# Side-chain changes in a nanobody designed against a DUF3224 protein

The target is a DUF3224 domain-containing protein from Nonomuraea.

Target sequence: MVTLTKTFSGDLTGTSLVTMLIATTPVTESRSYVALERIEGTLDGRPGSFVVQHDATSDDGEQTLRIRVVADSGTGELRGLRGEMDIVIGPDGGHSYTFDYTL

Starting nanobody, numbered sequentially: QVQLVESGGGLVQAGGSLRLSCAASGSIDRFFLMGWYRQAPGKQREVVATSPFGVLTFYADSVKGRFTISRDNDKNTVDLQMNNLKPEDTADYYCRAIEYDDSGTEYDYWGQGTQVTVSS

Structure prediction before any mutation:
């Protein structure tokens, strides 16, 4: 179990606490992780908090990733938040989320 | 204190291949992220490939399909296999690792680099 803190800027600003479990296998690139990420901050000007669930698998390098809002985890102005995120990288190597959501 | 040491750079003709290795002074499984970055003369350092969360892999569009990041647990290295090299791939290549301590503090480590030159 691994815990880490993330900082966001842009349309989603704030911080998060990520708690993750990782599984590795004798096949080096066959690995999986699950995580819960509690995000506290501002989404498009709306303050609040919410939780996303990560589900990621690499099957000998063939990877899938789903990051979904835990239903009804939203607080404050984010109550009712639903959505999915994806992870992208920019030219400078920064990782960011894209976030397709509804309120 | 973590040390990262790159190896495998050199001179290669266009269309050729090279394999870079990044050796770490501790288990590579401790890192949230390991990755390869490059800097050509007169340009900003840019991402080549990363592996965050110890599972996922991401590639810059310019190298996708030609480069592969992978782990070698026996050697405790993160490797970059570079195929179908182009003159535009000429750069210094740097290994990076990120870890977090128990309080969530980020530690960001860089290697000293290995030079790759791709001639036409």
């Amino acid at each position: 179990m691994v815990t880490l803190t993330k900082t966001f800027s842009g349309d989603l600003t704030g911080t998060s606490l990520v708690t993750m479990l990782i599984a590795t296998t004798p096949v080096t690139e066959s690995r999986s992780y699950v995580a819960l990420e509690r995000i506290e901050g501002t989404l498009d000007g709306r303050p609040g908090s919410f939780v996303v669930q990560h589900d990621a698998t690499s099957d000998d390098g063939e990877q899938t990733l789903r990051i979904r809002v835990v239903a009804d985890s939203g607080t404050g102005e984010l109550r009712g938040l639903r959505g999915e995120m994806d992870i992208v990288i920019g030219p400078d190597g920064g990782h960011s989320y894209t976030f397709d959501y509804t309120l | 204190q973590v040390q990262l040491v790159e190896s495998g750079g050199g001179l290669v003709q266009a269309g050729g291949s090279l394999r870079l290795s990044c050796a770490a002074s501790g288990s590579i499984d401790r890192f949230f992220l390991m990755g390869w970055y490059r800097q050509a003369p007169g340009k900003q350092r840019e991402v080549v490939a990363t592996s965050p969360f110890g599972v996922l892999t991401f590639y810059a569009d310019s190298v996708k399909g030609r480069f592969t990041i992978s782990r070698d647990n026996d050697k405790n290295t993160v490797d970059l296999q570079m195929n179908n090299l182009k003159p535009e791939d000429t750069a210094d290549y740097y290994c990076r690792a990120i870890e977090y301590d128990d309080s969530g503090t980020e530690y960001d480590y860089w290697g000293q680099g290995t030079q790759v030159t791709v001639s036409s």

All structures and changes in binding described here are predicted, not measured.

## Phe53Leu

Phe53Leu, placed in the starting design, our first reference, shifts predicted binding very unfavorably. The binder's Phe53, in CDR2, lies against target Met20, Tyr33, His54 and Ile87. The mutant has no reliable pose, perhaps because leucine leaves this largely hydrophobic patch underfilled.

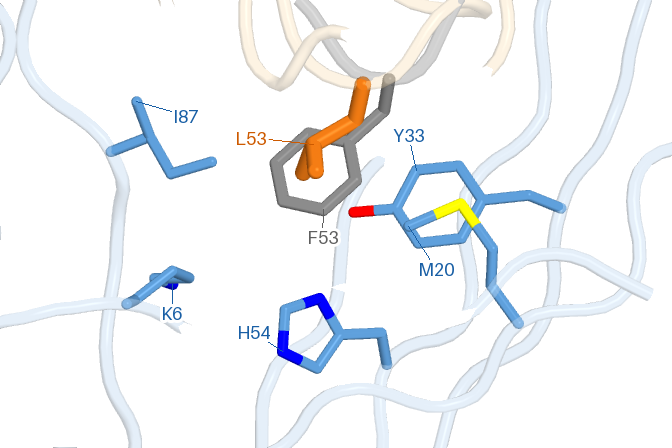
Phe53Leu near target Met20, Tyr33, His54 and Ile87, with the old side chain gray, the new one orange and target residues blue. These views use one predicted model apiece and draw its polar contacts as dashes; the text follows the consensus of the predictions, so the two can differ.

## Phe32Ile, Pro52Phe, Phe53Leu and Ser103Gly

Together, these changes are predicted to enhance affinity over the reference. Binder Pro52 only grazes target His95, whereas Phe52 packs against Met20, Tyr33 and His95. Binder Leu53 meets target Met20, Ile22 and Tyr33, and its backbone hydrogen-bonds to Arg31. Binder Ile32 keeps the contact with target Leu4, and position 103 stays off the interface.

The new ring at 52 may supply the packing that Leu53 alone lacks, though no single change can be credited. This mutant becomes the reference.

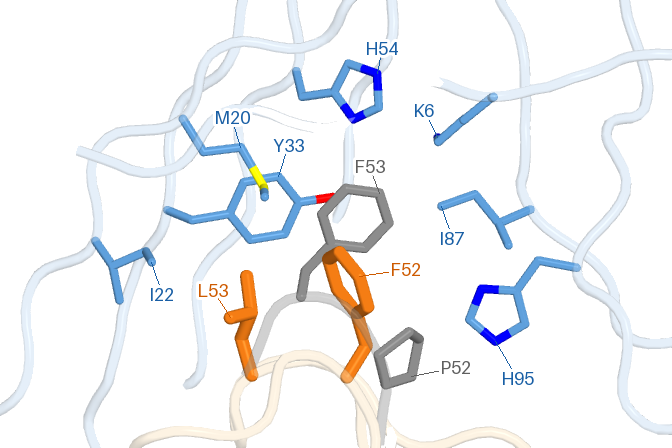
Pro52Phe and Phe53Leu near target Met20, Ile22, Tyr33 and His95.

## Thr57Ser

With Thr57Ser, the binder's predicted hold is neither tighter nor looser. Both residues hydrogen-bond to target Gln63 through backbone and side chain. Serine loses threonine's packing there, suggesting that the hydroxyl matters more than the methyl. The reference keeps Thr57.

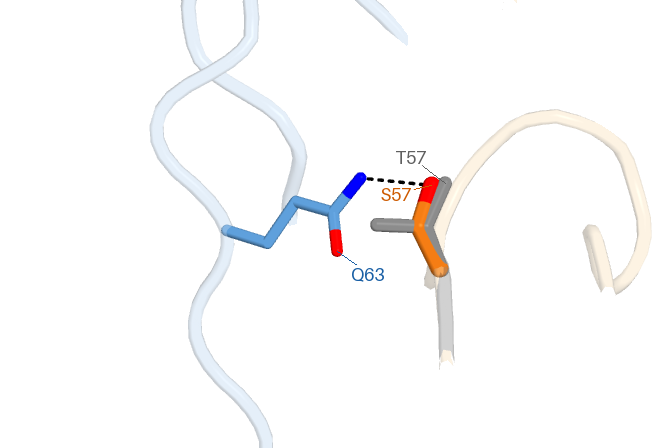
Thr57Ser beside target Gln63.

## Asp29Gly, Ile32Val, Thr50Tyr and Val55Pro

Predicted affinity after these changes is greatly reduced, and no dependable pose emerges. Glycine removes the binder's salt bridge to target Arg31, valine shortens the side chain facing target Leu4, and tyrosine adds bulk near target Ile89 and His95. Proline lacks an amide hydrogen and restricts the backbone where binder Val55 hydrogen-bonds to target Gln63. Any of these could contribute, and none is kept.

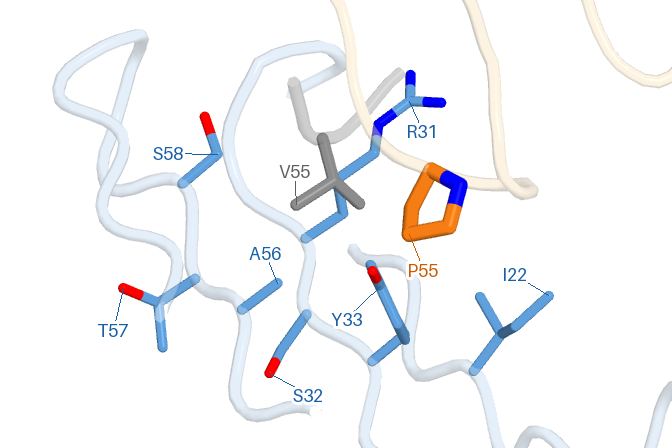
Val55Pro near target Arg31, Ser32, Tyr33, Ala56 and Thr57.

## Gly54Leu

In the model, Gly54Leu leaves the binder about as sticky as the reference. Glycine hardly contacts the target, while leucine reaches target Val2 and Ile22 and makes a backbone hydrogen bond to Arg31. However, the pose shifts, costing binder Asp29 its salt bridge and residues 52 and 53 some packing. Gains and losses appear to cancel, and Gly54 stays.

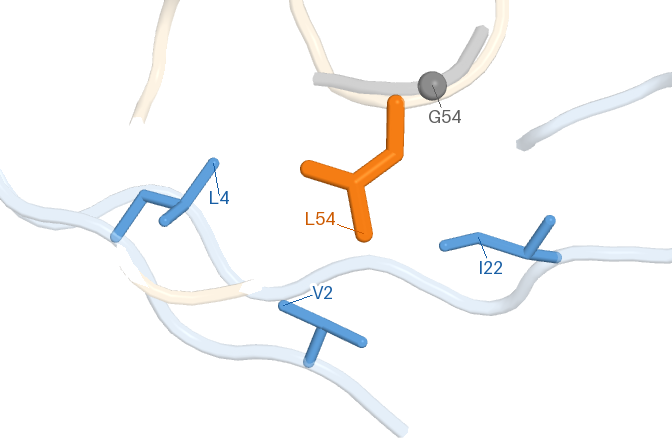
Gly54Leu near target Val2, Leu4 and Ile22, with the old binder laid onto the new pose.

## Phe52Ile

With Phe52Ile introduced, predicted affinity holds roughly steady. Isoleucine keeps the contact with target His95 but gives up Met20 and Tyr33. A new backbone hydrogen bond from binder Gly104 to target Thr5 may compensate. The reference retains Phe52, although an aromatic ring seems dispensable here.

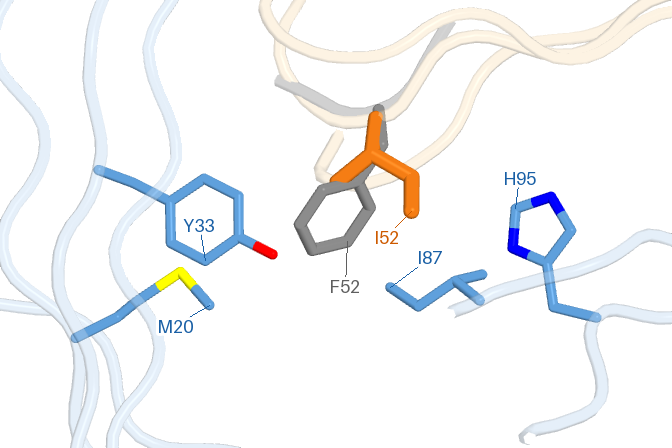
Phe52Ile near target Met20, Tyr33, Ile87 and His95.

## Tyr100Glu

Tyr100Glu, placed in the reference, shifts predicted binding unfavorably. This CDR3 position rests against target Leu4. Glutamate keeps that contact and adds a hydrogen bond to the backbone of target Thr5, which may not repay the cost of stripping water from a charge beside a hydrophobic residue. The change is dropped.

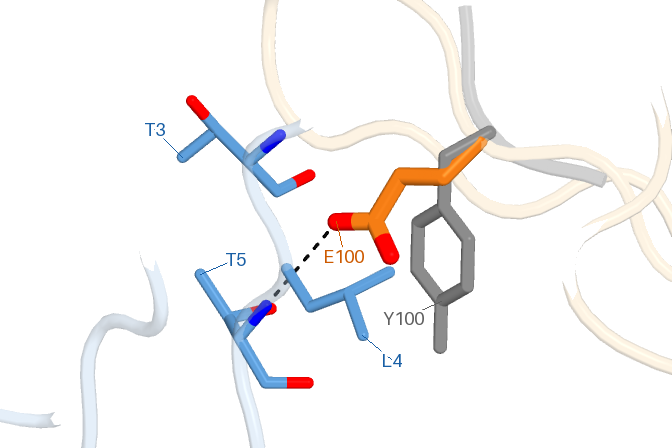
Tyr100Glu beside target Thr3, Leu4 and Thr5.

## Phe58Glu

Compared with the reference, Phe58Glu is predicted to reduce affinity sharply. Binder Phe58 covers target Ile87, Ile89 and His95, and the mutant finds no credible pose. A carboxylate is probably a poor substitute for a ring against two isoleucines, so Phe58 stays.

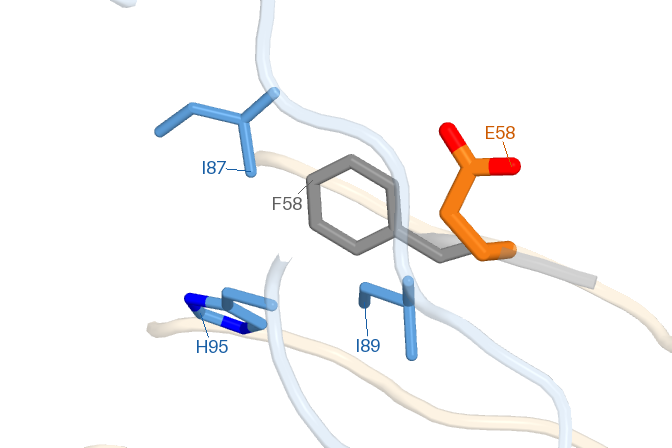
Phe58Glu near target Ile87, Ile89 and His95.

## Val55Tyr

Val55Tyr makes the predicted hold much looser. Binder Val55 nestles among target Arg31, Ser32, Tyr33, Ala56 and Thr57, with its backbone bonded to Gln63. Tyrosine yields no reliable pose, plausibly because its ring cannot fit this enclosed site, and is discarded.

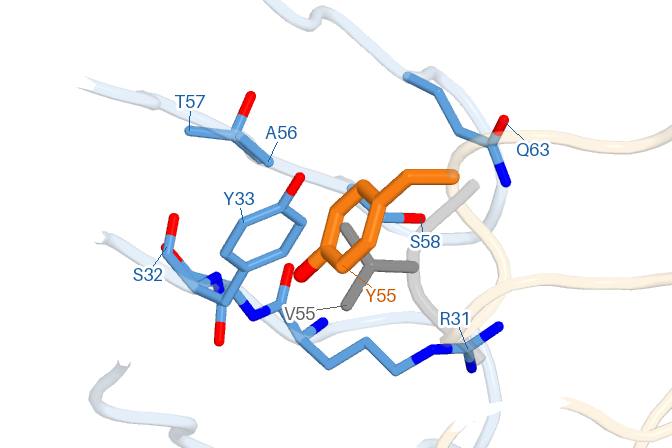
Val55Tyr among target Arg31, Ser32, Tyr33, Ala56, Thr57 and Gln63.

## Tyr100Val

Predicted affinity after Tyr100Val is improved. Valine packs against target Leu4 just as tyrosine does, while binder Arg71 stops pressing on the like-charged target Arg31. The contacts do not settle the cause, but alongside the glutamate result they suggest that a compact, nonpolar side chain suits this spot. This mutant becomes the reference.

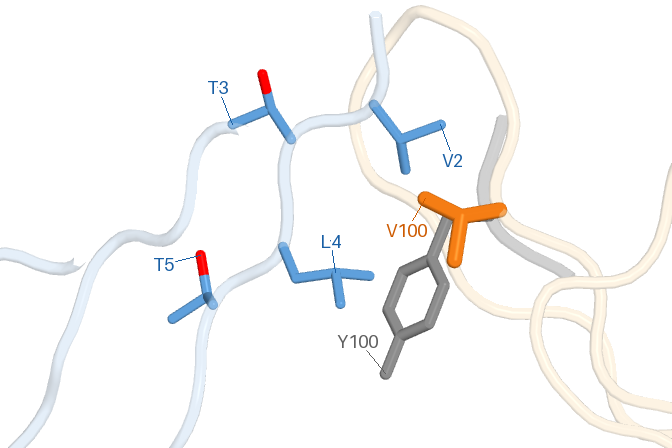
Tyr100Val beside target Val2, Thr3, Leu4 and Thr5.

## Leu33Glu

Leu33Glu renders the modelled binder stickier toward the target. Leucine at this CDR1 position only brushes target His95, whereas glutamate hydrogen-bonds to it. Binder Thr50 also gains packing against target Ile89. Here the carboxylate has a polar side chain as its partner, which probably explains why it pays off. This mutant is the new reference.

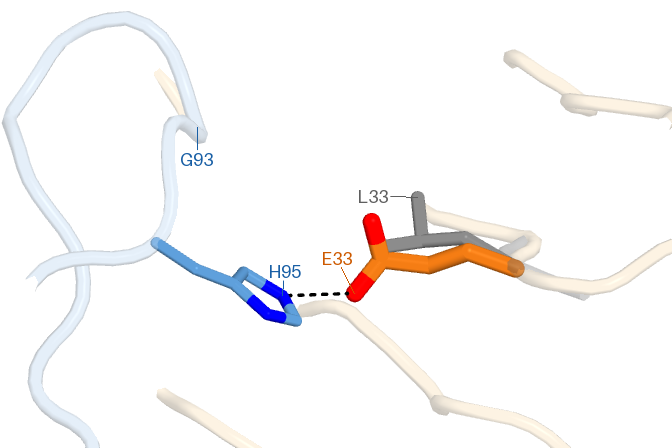
Leu33Glu near target Gly93 and His95.

## Phe52Tyr, Leu53Asn, Val55Ile and Tyr59Phe

With these changes introduced, predicted affinity falls steeply. Binder Tyr52 keeps phenylalanine's contacts, but Asn53 loses the packing against target Met20, Ile22 and Tyr33. Binder Ile55 loses the backbone bond to target Gln63, and Phe59 loses a marginal contact with target Ile89. A polar amide facing the hydrophobic patch is a likely culprit, though it is not tested alone. The reference stands.

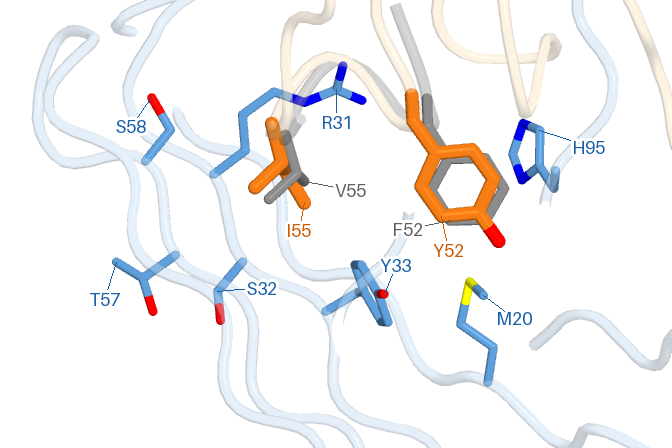
Val55Ile and Phe52Tyr near target Met20, Arg31, Tyr33 and His95.

## Gly54Phe

Gly54Phe, placed in the reference, leaves predicted binding about where it was. The ring reaches target Val2, Met20 and Ile22, and the backbone bonds to Arg31. Meanwhile binder Ile32 loses target Leu4, and binder Phe52 trades Met20 for Ile87 and Ile89. As with leucine, bulk here seems to redistribute packing without net gain, so Gly54 remains.

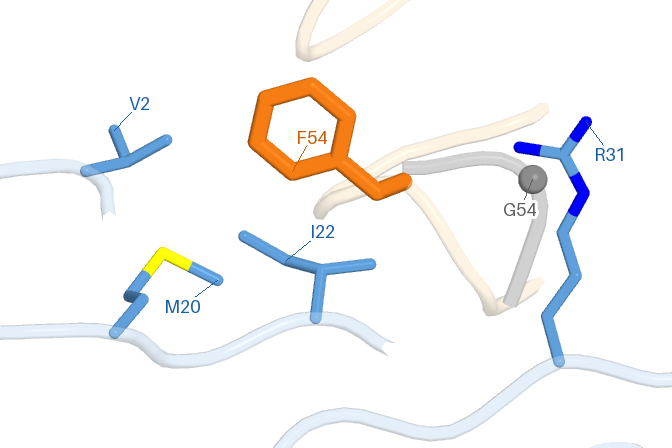
Gly54Phe near target Val2, Met20, Ile22 and Arg31.

## Asp29Glu

Asp29Glu is predicted to roughly preserve the reference's affinity. Either acid in CDR1 forms the salt bridge with target Arg31, so the extra methylene appears to matter little. The reference keeps Asp29.

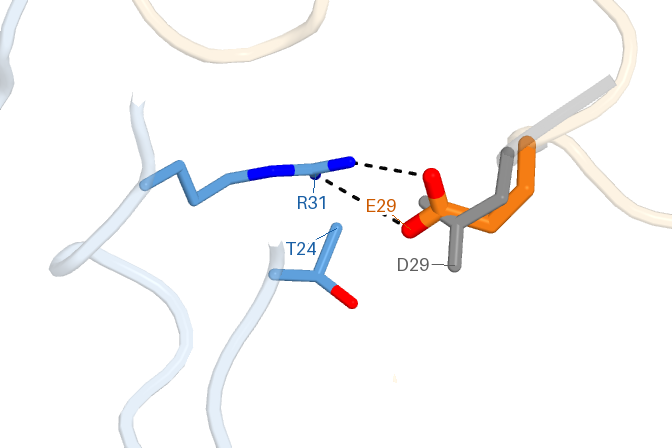
Asp29Glu near target Thr24 and Arg31.

## Ile32Leu, Phe52Leu, Val55Ile and Phe58Tyr

The predicted effect of these changes is a looser hold. Binder Leu32 only skims target Leu4 and Met20, where isoleucine packs, and Leu52 keeps just a faint contact with target Tyr33. Binder Tyr58 holds target Ile89 but loses Ile87, while Ile55 retains valine's contacts. Conservative changes seem to add up to thinner packing, and the set is dropped.

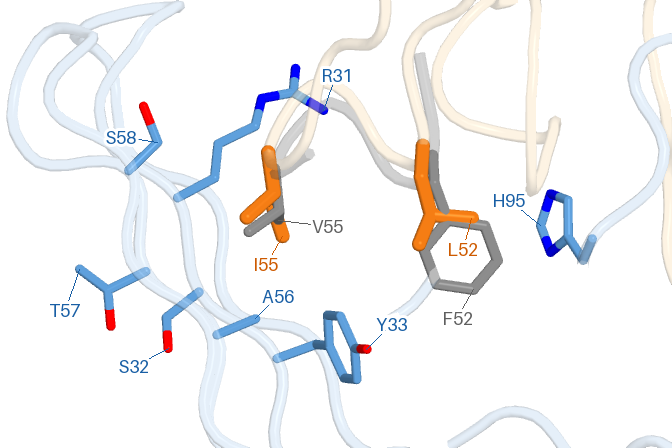
Val55Ile and Phe52Leu near target Arg31, Tyr33, Ala56 and His95.

## Val55Thr

Predicted affinity after Val55Thr is reduced. Threonine has nearly valine's shape and keeps the backbone bond to target Gln63, but it loses packing against Arg31 and Ser32. Together with the tyrosine result, this suggests that the site needs both small size and nonpolar character. Val55 stays.

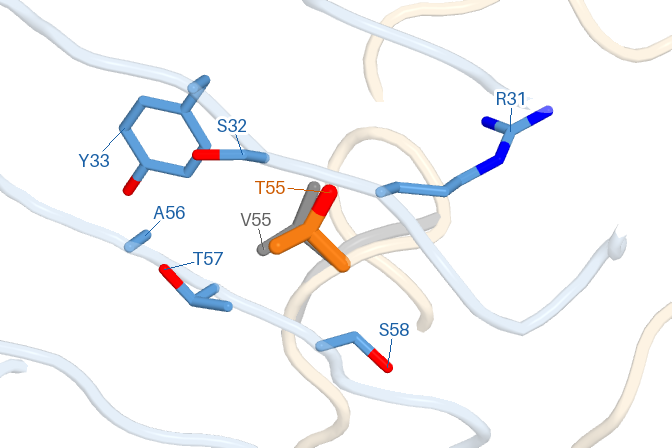
Val55Thr among target Arg31, Ser32, Tyr33, Ala56 and Thr57.

## Leu56Phe

In the model, Leu56Phe makes the binder less sticky. Leucine lies against target Tyr33 and Leu65, while phenylalanine trades Tyr33 for Ile87. Binder Phe58 in turn loses target Ile87, and binder Phe52 loses His95. The larger ring apparently disturbs its neighbors, and it is not kept.

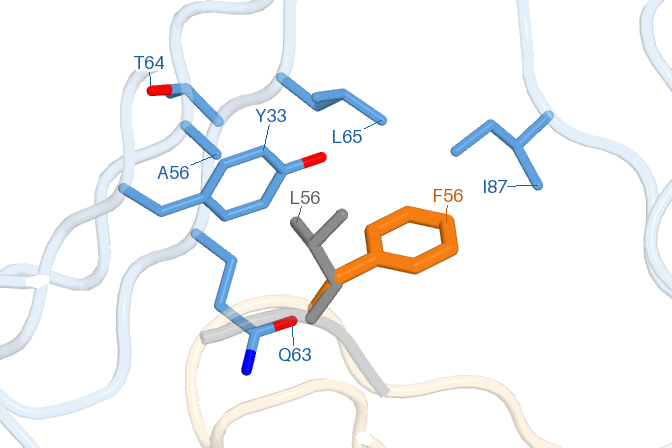
Leu56Phe near target Tyr33, Leu65 and Ile87.

## Ile32Leu, Val55Glu, Leu56Phe and Arg96Lys

With these changes in place, predicted affinity drops far below the reference. Binder Glu55 leaves valine's site, lying against target Glu29 and Arg31 and hydrogen-bonding to Ser58. Binder Phe56 takes over much of that site, abandoning target Leu65. Binder Leu32 loses target Met20, Lys96 loses a faint contact with target Asp92, and the binder's Asp29 salt bridge breaks. Leu56Phe is unfavorable alone, and the rearrangement around position 55 may deepen the loss. None is carried forward.

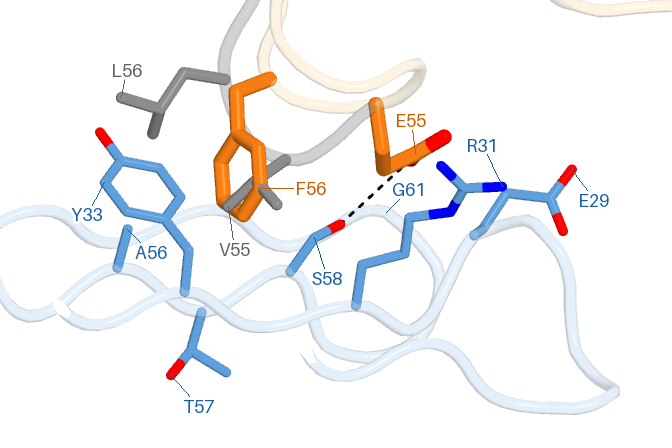
Val55Glu and Leu56Phe near target Glu29, Arg31, Tyr33 and Ser58.

## Leu53Phe

Leu53Phe, placed in the reference, shifts predicted binding unfavorably. The restored ring keeps target Met20 and Ile22 but trades Tyr33 for Val2, and binder Ile32 loses target Leu4. Phenylalanine is favored here in the starting design, so the preference depends on context. With Phe52 next door, a second ring may crowd the patch. Leu53 stays.

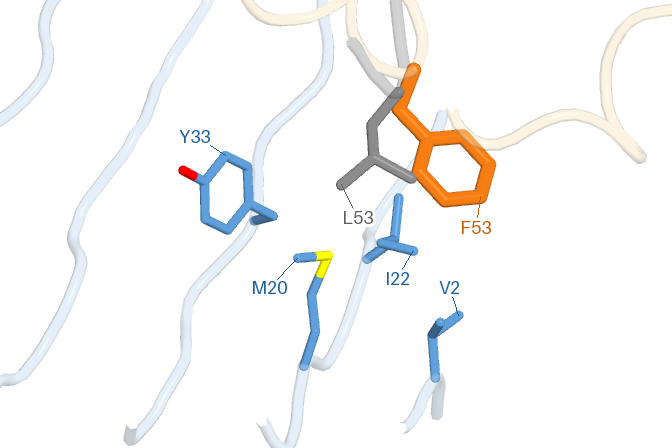
Leu53Phe near target Val2, Met20, Ile22 and Tyr33.

## What this target wants from a binder

The best design carries Phe32Ile, Leu33Glu, Pro52Phe, Phe53Leu, Tyr100Val and Ser103Gly, and is predicted to bind far better than the start.

Final sequence: QVQLVESGGGLVQAGGSLRLSCAASGSIDRFIEMGWYRQAPGKQREVVATSFLGVLTFYADSVKGRFTISRDNDKNTVDLQMNNLKPEDTADYYCRAIEVDDGGTEYDYWGQGTQVTVSS

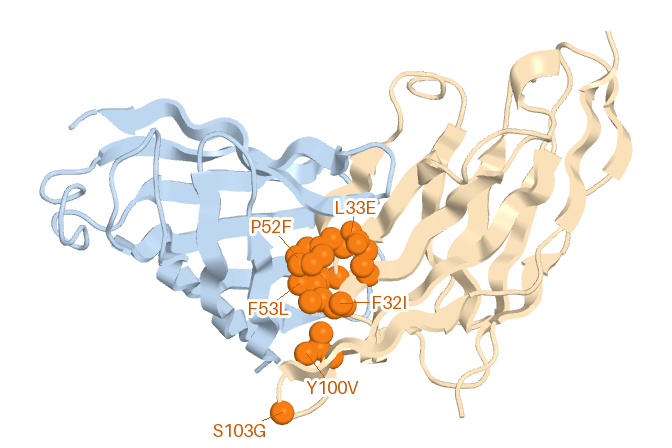
The final complex, with the target pale blue, the binder pale orange and side chains that differ from the start as orange spheres.

The predictions favor an interface carried by hydrophobic CDR2 side chains on the target's strands. Binder Phe52 and Leu53 share the patch around target Met20 and Tyr33, and are best chosen as a pair, with isoleucine tolerated at 52. The binder's small, nonpolar Val55 fits its enclosed site, Leu56 meets target Tyr33 and Leu65, and Phe58 covers target Ile87 and Ile89. Outside CDR2, binder Ile32 and Val100 supply aliphatic packing against target Leu4.

Polar groups are favored where they have a partner: glutamate at binder position 33 for target His95, either acid at 29 for target Arg31, and threonine or serine at 57 for target Gln63.

The predictions argue against an acid at binder position 58 or 100, a large or polar residue at 55, and phenylalanine at 56. Hydrophobic bulk at 54 brings no predicted gain, since its new contacts come at the expense of existing ones.